# Designing a helical minibinder for a DUF86 protein

The site on this target, a DUF86 domain-containing protein from Bacillota, posed a problem of mixed chemistry. Its helices displayed leucine and methionine side chains among lysines and glutamates, so a binder had to cover greasy surface without stranding the neighbouring charges away from water or a partner.

Target sequence: MVDKEVVQHKIGIIEDNLAKLETLAELTPENFLDKFYYIESAKHLLQVSIEAMLDIAHHIIARERFRTPKTYAEAFLILTEQEILPQKKGLAFLQMAKFRNRVVHLYHDVDDKEVYLILKMNLDDFREFVRAVVKTFL

The starting binder had 65 residues, arranged as two helices joined by a loop.

Starting sequence: SRRERKRELIELWYELMREGIIEWYEEEREDREDEDEDELEAVREQFRRFMEDLRESYEEKLAAV

Predicted starting complex, target first:
């Protein structure tokens, strides 16, 4: 049985961070890329939010007794297999997990241009994950 | 212009997503090098699905510009 309090806590983290990420997304490319603290804040907020989504996904997988993920990132693909996440969104979530892995393991090799693109193109994917989890388990 | 800048962001996003799919595909094939052909075909089918989903999303984003 999915623990609703654990899931709700992690959703709160995602939503708080997303509000801050939306503020950063209002910056022009020139202003965002000119200040290391904008870039590093975005990287951190994205990392923590993606980790919270992966933690929710792994929690669901364990409590629902779905197949065991081979990798940390595979949790998202399992949720698309179970139709908890839309199939067409599996790509976006896989890319988020790969981005998080690069931030954690290859910190100095993360492309600032990619960070800015995520702010402009992908923030709604976080909200869609939250809505899908709320719809199914809360 | 604003429309030109948005198209440029969509093009860059598309290329980053496409590179990510190819990278995932290469890793999945490498991990399954010793597995049977049915497992490899499942990976190829997922790759085709990712590429189609990307194409559809790209076209939707351009149409909204």
């Amino acid at each position: 049985m999915v623990d609703k309090e654990v899931v709700q806590h992690k959703i709160g983290i995602i939503e708080d961070n997303l509000a801050k990420l939306e503020t950063l997304a209002e910056l022009t490319p020139e202003n965002f890329l000119d200040k290391f603290y904008y870039i590093e804040s975005a990287k951190h907020l994205l990392q923590v939010s993606i980790e919270a989504m992966l933690d929710i996904a792994h929690h669901i997988i364990a409590r629902e007794r779905f197949r065991t993920p081979k990798t940390y990132a595979e949790a998202f693909l399992i949720l698309t297999e179970q139709e908890i996440l839309p199939q067409k969104k599996g790509l976006a979530f896989l890319q988020m997990a790969k981005f998080r892995n690069r931030v954690v393991h290859l910190y100095h090799d993360v492309d600032d241009k990619e960070v800015y693109l995520i702010l402009k193109m992908n923030l709604d994917d976080f909200r869609e994950f939250v809505r899908a989890v709320v719809k199914t388990f809360l | 212009s604003r429309r030109e800048r948005k198209r440029e962001l969509i093009e860059l996003w598309y290329e980053l997503m496409r590179e990510g799919i190819i990278e995932w595909y290469e890793e999945e094939r490498e991990d399954r090098e010793d597995e049977d052909e049915d497992e490899l075909e499942a990976v190829r089918e997922q790759f085709r699905r990712f590429m189609e989903d990307l194409r559809e999303s790209y076209e939707e984003k351009l149409a909204a510009v």

All structures and changes in binding described here were computed, and none was measured. Each mutant was built on and compared with the best design so far, called the reference. Edited positions always belong to the binder.

## Mutant 1: L16M

Leu16, on the binder's first helix, lay against target Glu114 and Leu117. Replacing it with methionine was predicted to stabilize the complex, and the mutant became the reference.

Met16 kept the same partners, while binder Arg5 gained a salt bridge to target Glu30 and binder Leu9 reached target Met121. The flexible, unbranched side chain may have let the helix settle more closely.

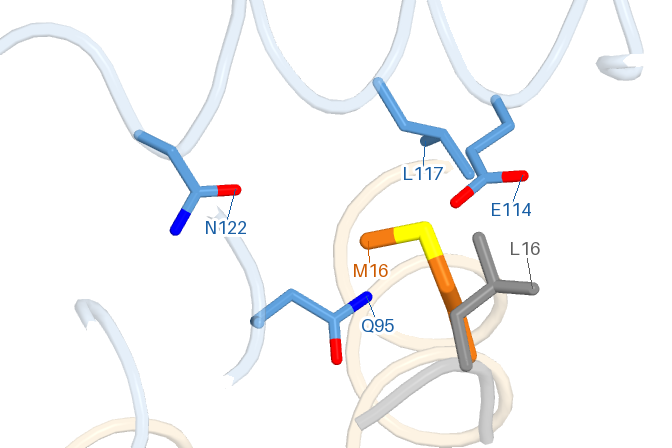
L16M is shown with the old side chain in gray, the new one in orange, and target Gln95, Glu114, Leu117 and Asn122 in blue. These views use one predicted model apiece and draw its polar contacts as dashes; some don't hold up in repeat predictions, and the text doesn't count them.

## Mutant 2: I21L+K61R

Ile21 on the first helix touched target Leu91, and Lys61 on the second touched target Met121. With both replaced, the modelled interaction got stronger, and the pair was carried forward.

Both new residues kept those contacts, and Arg61 added a hydrogen bond to the Met121 backbone. Binder Trp24 gained target Lys98, whereas binder Leu9 drew back from target Leu117 and Met121, as did binder Asp53 from target Lys88. This mutant could not separate the two edits.

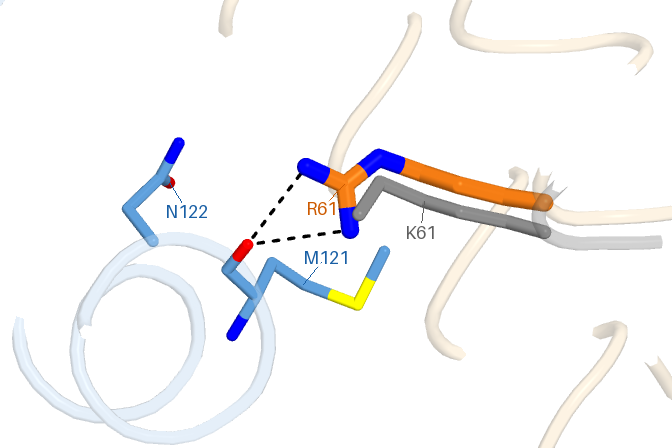
K61R is shown beside target Met121 and Asn122.

## Mutant 3: L9F

Leu9, on the first helix, now only grazed target Tyr116, Leu117 and Lys120. Phenylalanine there was predicted to diminish binding sharply and was not kept.

The ring rested on target Pro29, Tyr116 and Leu117, but binder Ile10 lost target Met121. Accommodating the bulky ring probably cost the helix its fit nearby.

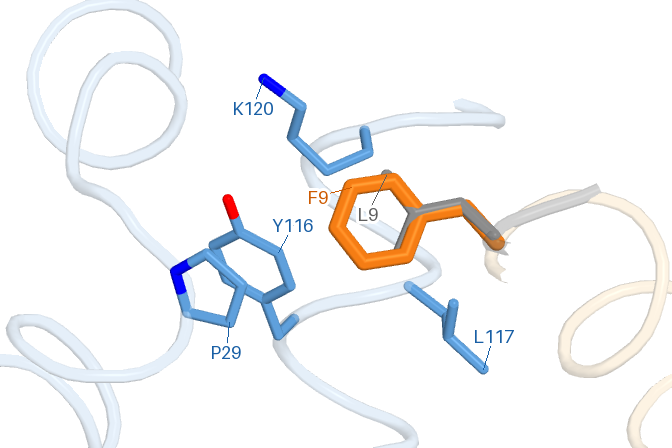
L9F is shown among target Pro29, Tyr116, Leu117 and Lys120.

## Mutant 4: L12E+E30A+S57V

Leu12, on the first helix, leaned on target Leu117, while binder Glu30 and Ser57, one on each helix, had no lasting target partners. Predicted binding was essentially unchanged, so the reference stood.

Glu12 still touched Leu117 and formed a salt bridge with target Lys113; Ala30 and Val57 stayed clear. An exposed ion pair may only just repay the cost of displacing water from its charges.

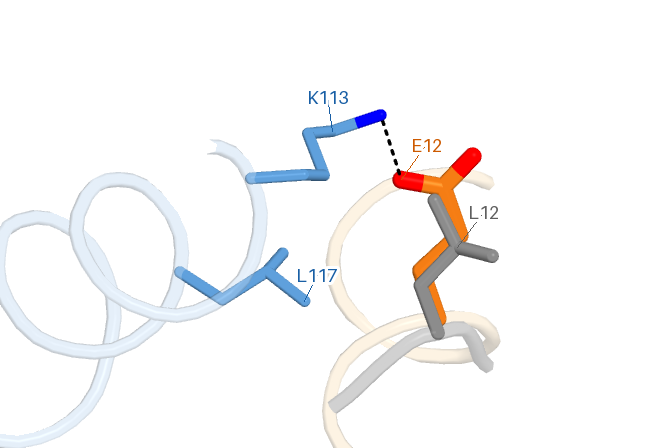
L12E is shown with target Lys113 and Leu117.

## Mutant 5: L9I+L12E+E41A

Leu9 skimmed the target, Leu12 sat on target Leu117, and Glu41 on the second helix made no persistent contact. Together, the three edits were expected to enhance affinity, and all entered the reference.

Ile9 settled against target Met121, Glu12 again paired with target Lys113 while touching Leu117, and Ala41 remained free. Since L12E had appeared in a neutral mutant, the compact, branched Ile9 was a plausible contributor, though no edit was isolated.

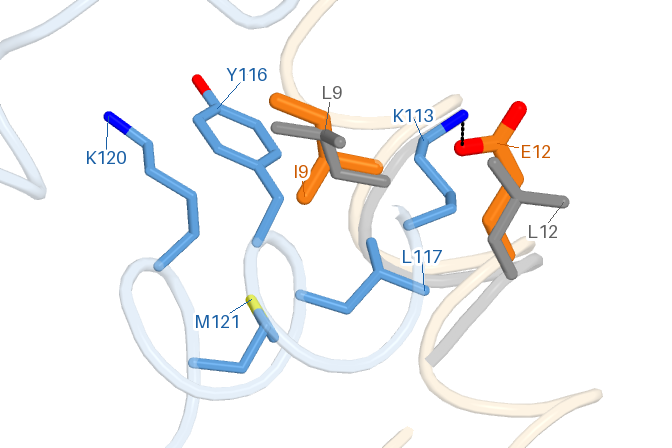
L9I and L12E are shown with target Lys113, Tyr116, Leu117, Lys120 and Met121.

## Mutant 6: R61K

Arg61 lay along target Met121 and hydrogen-bonded to its backbone. Restoring lysine left the modelled interaction about as strong as before, and arginine stayed.

Lys61 kept the packing without the hydrogen bond. That bond therefore seemed to be worth little, which pointed indirectly to I21L as the useful edit in mutant 2.

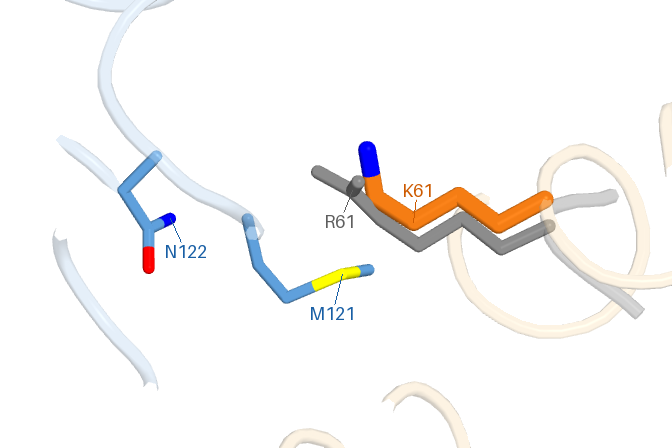
R61K is shown next to target Met121 and Asn122.

## Mutant 7: W13V+M16H+M17T

In the middle of the first helix, Trp13 covered target Met121 and hydrogen-bonded to target Asn122. Met16 touched target Glu114 and Leu117, and Met17 touched target Leu91 and Gln95. Replacing all three was predicted to destabilize the complex severely, and the mutant was dropped.

The binder was modelled in a different position, with Val13 on target Lys20 and Leu24, and His16 on target Ser41, His44 and Leu45. Thr17 met target Tyr37 and Ser41, hydrogen-bonding to the latter. Smaller or more polar side chains had probably dismantled the nonpolar face that matched the original site.

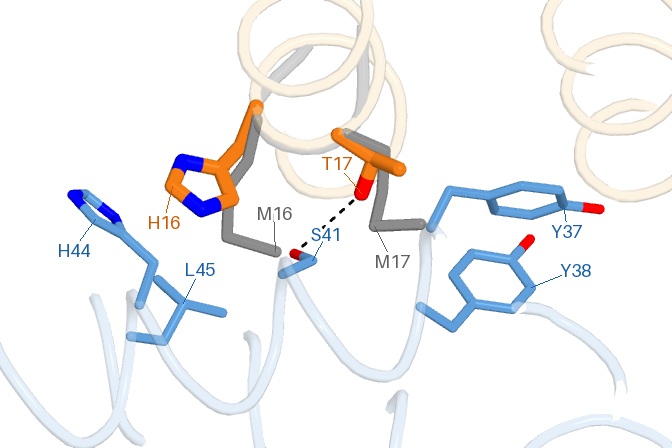
M16H and M17T are shown near target Tyr37, Tyr38, Ser41, His44 and Leu45, with the old binder superimposed on the new pose.

## Mutant 8: I9V

Ile9, which rested on target Met121, was shortened by one carbon to valine. Predicted binding held steady, and the reference kept isoleucine.

Val9 still reached Met121, suggesting that a small branched side chain was enough here.

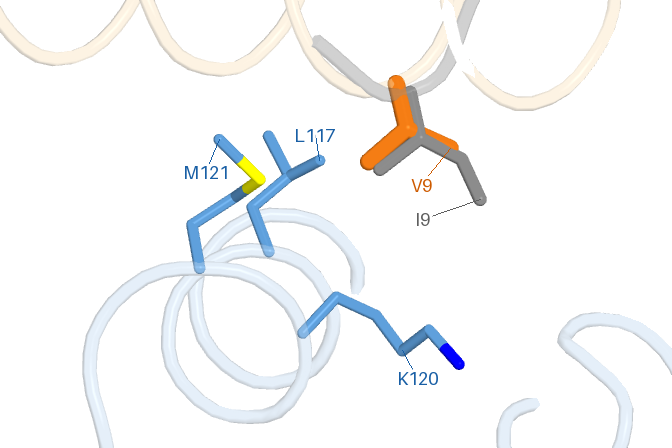
I9V is shown with target Leu117, Lys120 and Met121.

## Mutant 9: E27V+D53M

Glu27 on the first helix formed a salt bridge with target Lys98, and Asp53 on the second brushed target Gln87 and Lys88. The two nonpolar replacements were expected to reduce affinity greatly, and neither was kept.

Val27 had no stable partner, while Met53 lay against Lys88. Removing two acids near target lysines may have spoiled the charge match. The broken salt bridge was a likely factor, but it was not tested alone.

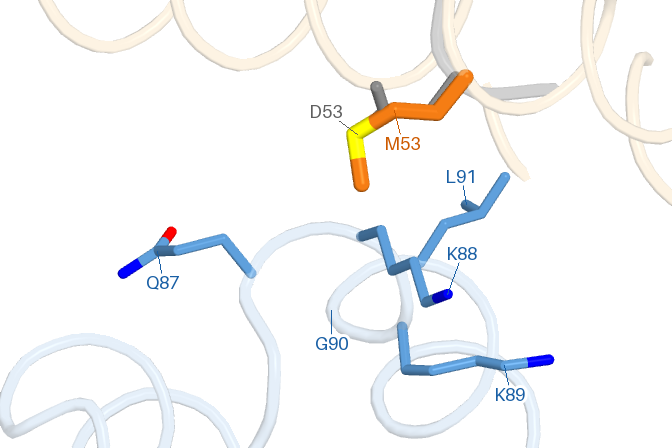
D53M is shown beside the target stretch from Gln87 to Leu91.

## Mutant 10: F50Y

Phe50, on the second helix, covered target Gly90, Leu91 and Leu94. Tyrosine in its place was predicted to boost binding, and this mutant became the reference.

Tyr50 touched the same residues, so the contacts did not explain the gain. Its hydroxyl may have made an exposed ring edge more compatible with water.

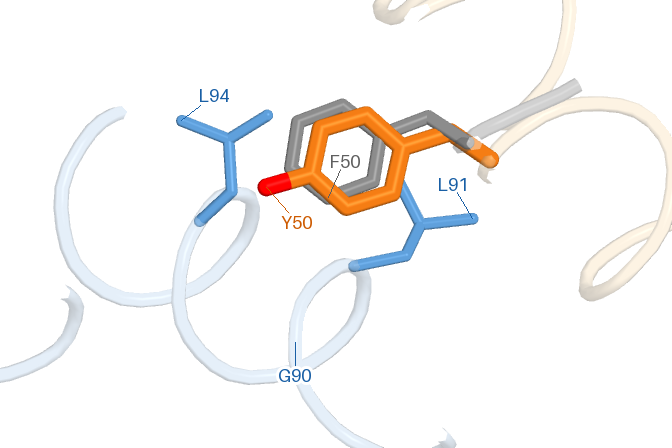
F50Y is shown against target Gly90, Leu91 and Leu94.

## Mutant 11: Y50L+D53G

Tyr50 spanned target Gly90, Leu91 and Leu94, and Asp53 lightly touched target Gln87 and Lys88. The modelled interaction got much weaker with these edits, which were discarded.

Leu50 kept Gly90 and Leu91 but missed Leu94, and Gly53 made no lasting contact. Binder Arg32 and Arg61 also came near target Lys70 and Lys89, respectively. Poorer coverage and repulsion between positive charges could both have contributed.

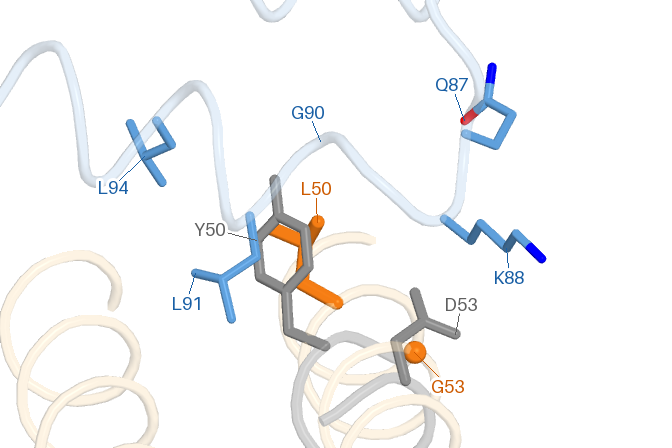
Y50L and D53G are shown with target Gln87, Lys88, Gly90, Leu91 and Leu94.

## Mutant 12: R5E+Y50L

Arg5, early in the first helix, paired with target Glu30, while Tyr50 lay over target Gly90, Leu91 and Leu94. Predicted binding was reduced in the double mutant, and the reference was retained.

Glu5 lost the salt bridge, as expected when an acid faces another acid, and Leu50 held only Leu91. On this evidence, either loss could have been responsible.

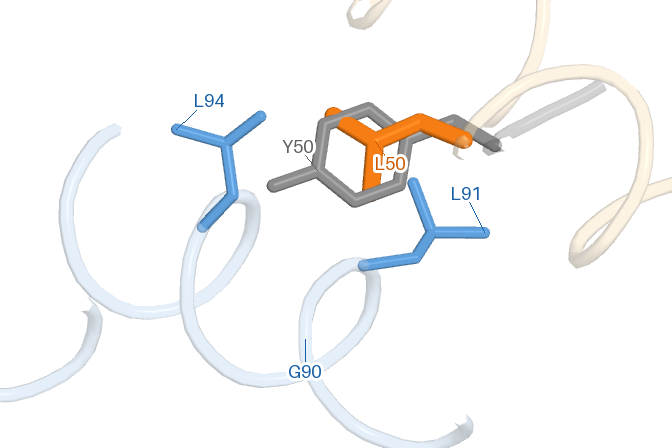
Y50L is shown near target Gly90, Leu91 and Leu94.

## Mutant 13: D31A

Asp31, at the end of the first helix, had no sustained contact with the target. Alanine there was predicted to destabilize the complex markedly and was not adopted.

Ala31 made no contact either, although distant binder Ile9 lost its packing against target Lys120. The contacts did not account for so large an effect. Asp31 may have helped to shape the turn that positions the two helices.

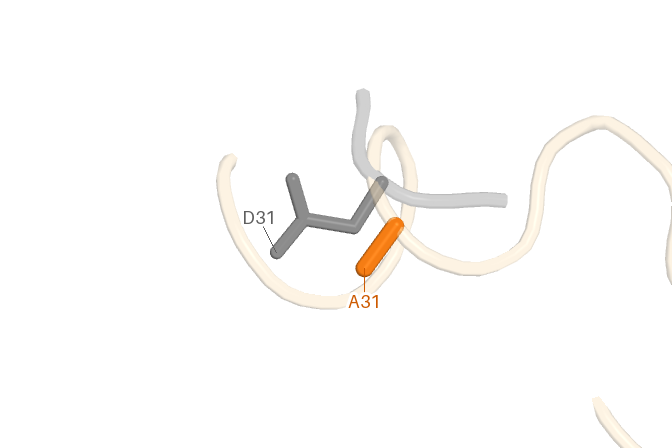
D31A is shown with no target residue near enough to draw.

## Mutant 14: Y50L

Tyr50, lying across target Gly90, Leu91 and Leu94, was now changed to leucine on its own. The edit was expected to reduce affinity, so tyrosine remained.

Leu50 touched only Leu91. Glycine leaves a shallow space on a helix, which a flat ring probably covered better than leucine could. This edit sufficed to explain mutant 12, and the steeper fall in mutant 11 implied an added cost from D53G in that setting.

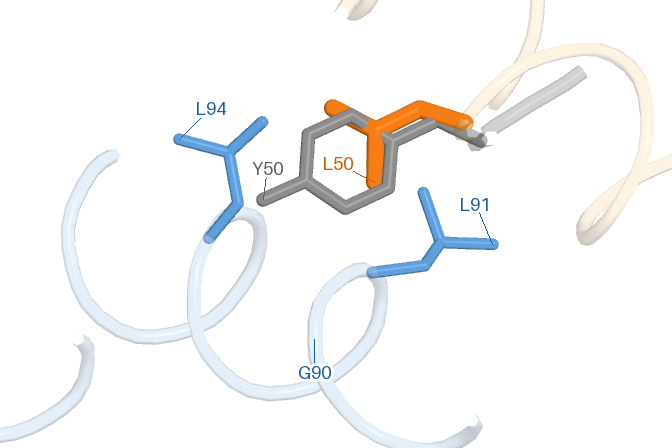
Y50L is shown facing target Gly90, Leu91 and Leu94.

## Mutant 15: E45A

Glu45, on the second helix, had no regular partner on the target. Alanine made no appreciable difference to predicted binding and was not carried forward.

Ala45 also stayed out of the interface, consistent with a tolerant, water-facing position.

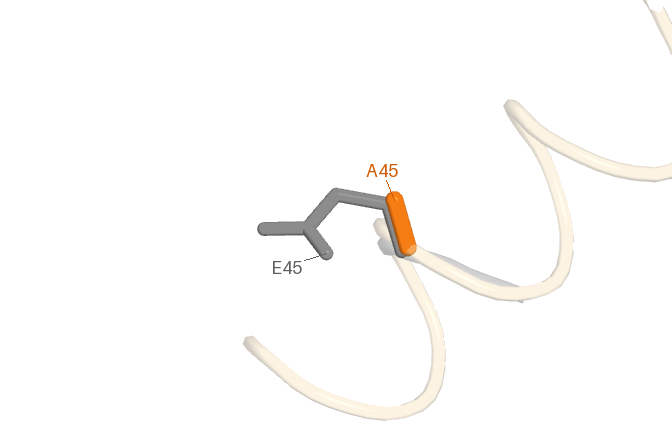
E45A is shown without target residues, as none lay close enough.

## Mutant 16: R5T+R61N

Arg5 formed a salt bridge with target Glu30, and Arg61 both touched and hydrogen-bonded to target Met121. Without the two arginines, expected affinity stayed about level, and the reference stood.

Thr5 lost contact, and Asn61 kept only the packing. Both polar links appeared dispensable, perhaps because water readily replaced them near the ends of the binder.

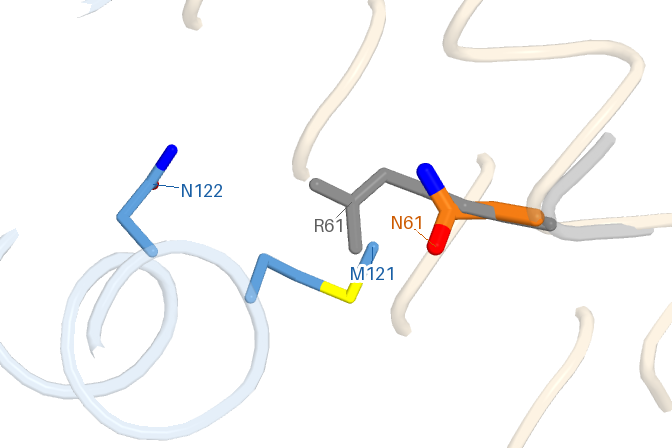
R61N is shown beside target Met121 and Asn122.

## Mutant 17: E12R+D53P

Glu12 paired with target Lys113 and leaned on target Leu117, while Asp53 grazed target Gln87 and Lys88. The modelled interaction was little changed, and neither edit was taken up.

Arg12 kept Leu117 without the salt bridge, Pro53 met Lys88, and binder Trp24 lost target Lys98. Leucine, glutamate and arginine had all reached Leu117 from position 12, so charge seemed secondary there. Proline usually disrupts helices, and its tolerance argued against simple helix weakening or charge loss as the explanation for D53G. It also shifted suspicion in mutant 9 toward E27V.

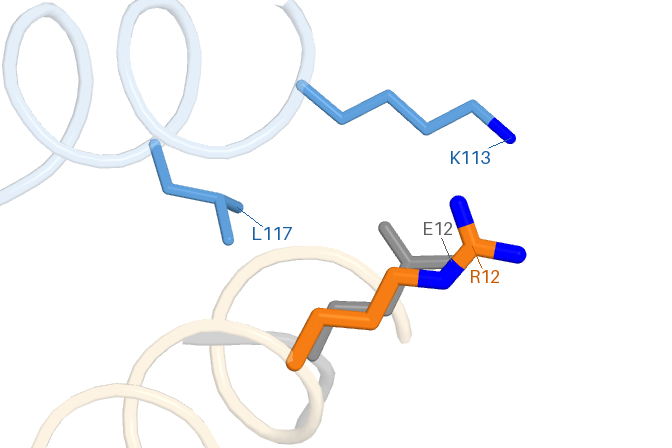
E12R is shown with target Lys113 and Leu117.

## Mutant 18: Y50D+E56Q+R61N

Along the second helix, Tyr50 covered target Gly90, Leu91 and Leu94, Glu56 paired with target Lys88, and Arg61 engaged target Met121. The combined edits were predicted to diminish binding greatly and were set aside.

Asp50 touched only Leu91, Gln56 lost the salt bridge, and Asn61 packed without its hydrogen bond. Binder Met17 and Leu54 both came away from target Leu91. R61N had been tolerated before, so a charge on the nonpolar patch was the likeliest cause, though E56Q may have added to it.

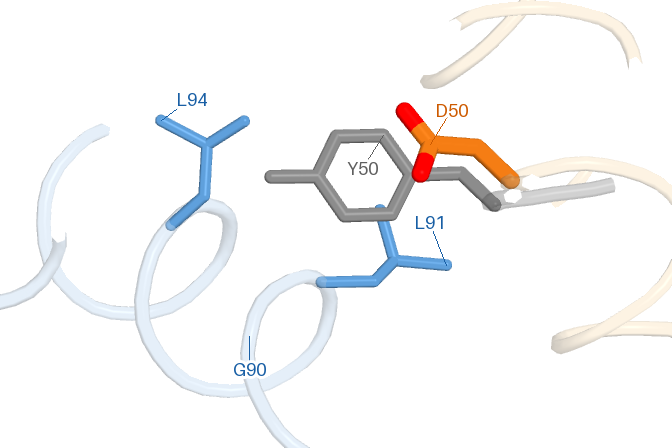
Y50D is shown against target Gly90, Leu91 and Leu94.

## Mutant 19: R32L

Arg32, in the binder's loop, made no consistent contact with the target. With leucine there, predicted binding was about the same, and the reference was kept.

Leu32 found no partner either, suggesting that this side chain mattered little to the interface.

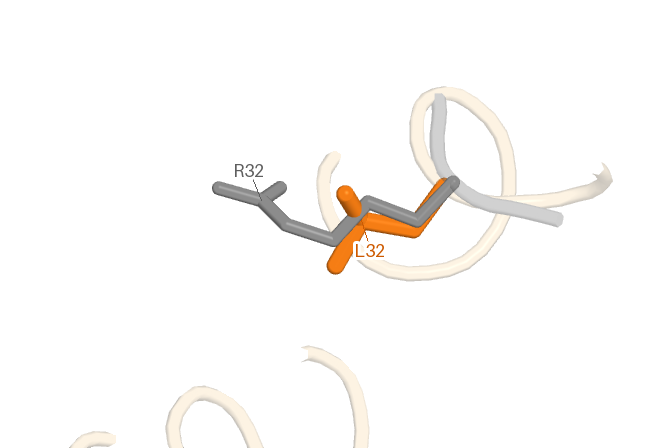
R32L is shown with no target residue within drawing distance.

## The resulting design and the target's preferences

The best design was mutant 10, carrying L9I+L12E+L16M+I21L+E41A+F50Y+K61R. Its predicted binding was greatly improved over the start, and its interface was modelled with confidence.

Final sequence: SRRERKREIIEEWYEMMREGLIEWYEEEREDREDEDEDELAAVREQFRRYMEDLRESYEERLAAV

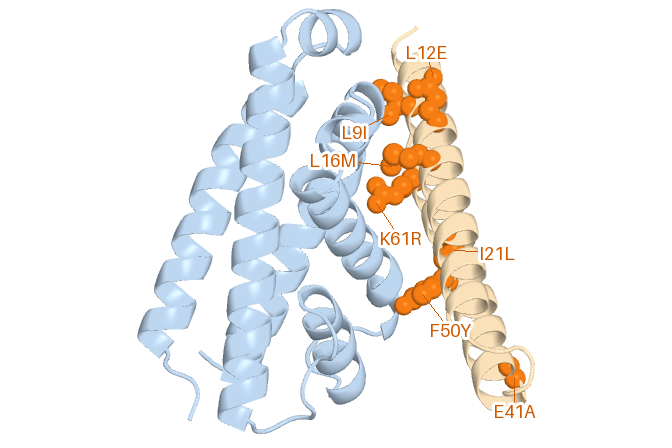
The whole final complex is shown with the target in pale blue, the binder in pale orange, and side chains that differ from the start as orange spheres.

The predictions favored a nonpolar face spanning two target patches. Around target Gly90, Leu91 and Leu94, the binder supplied Met17, Leu21, Trp24, Tyr50 and Leu54. Position 50 did best with an aromatic ring, tyrosine ahead of phenylalanine. Around target Leu117 and Met121, the binder supplied Ile9, Ile10, Trp13 and Met16. Methionine was preferred to leucine at 16, and either isoleucine or valine suited 9.

Polar contacts from binder positions 5, 12 and 61 appeared negotiable, as did the side chains at 32 and 45. Binder Glu27 and Glu56, facing target Lys98 and Lys88, looked prudent to keep, although neither was changed alone. Binder Asp31 was favored over alanine despite lying outside the interface.

The predictions argued against a bulky ring at 9, leucine or an acid at 50, and possibly glycine at 53. They also disfavored replacing the binder's central Trp13, Met16 and Met17 together with smaller or more polar residues, which moved the modelled binder off this site.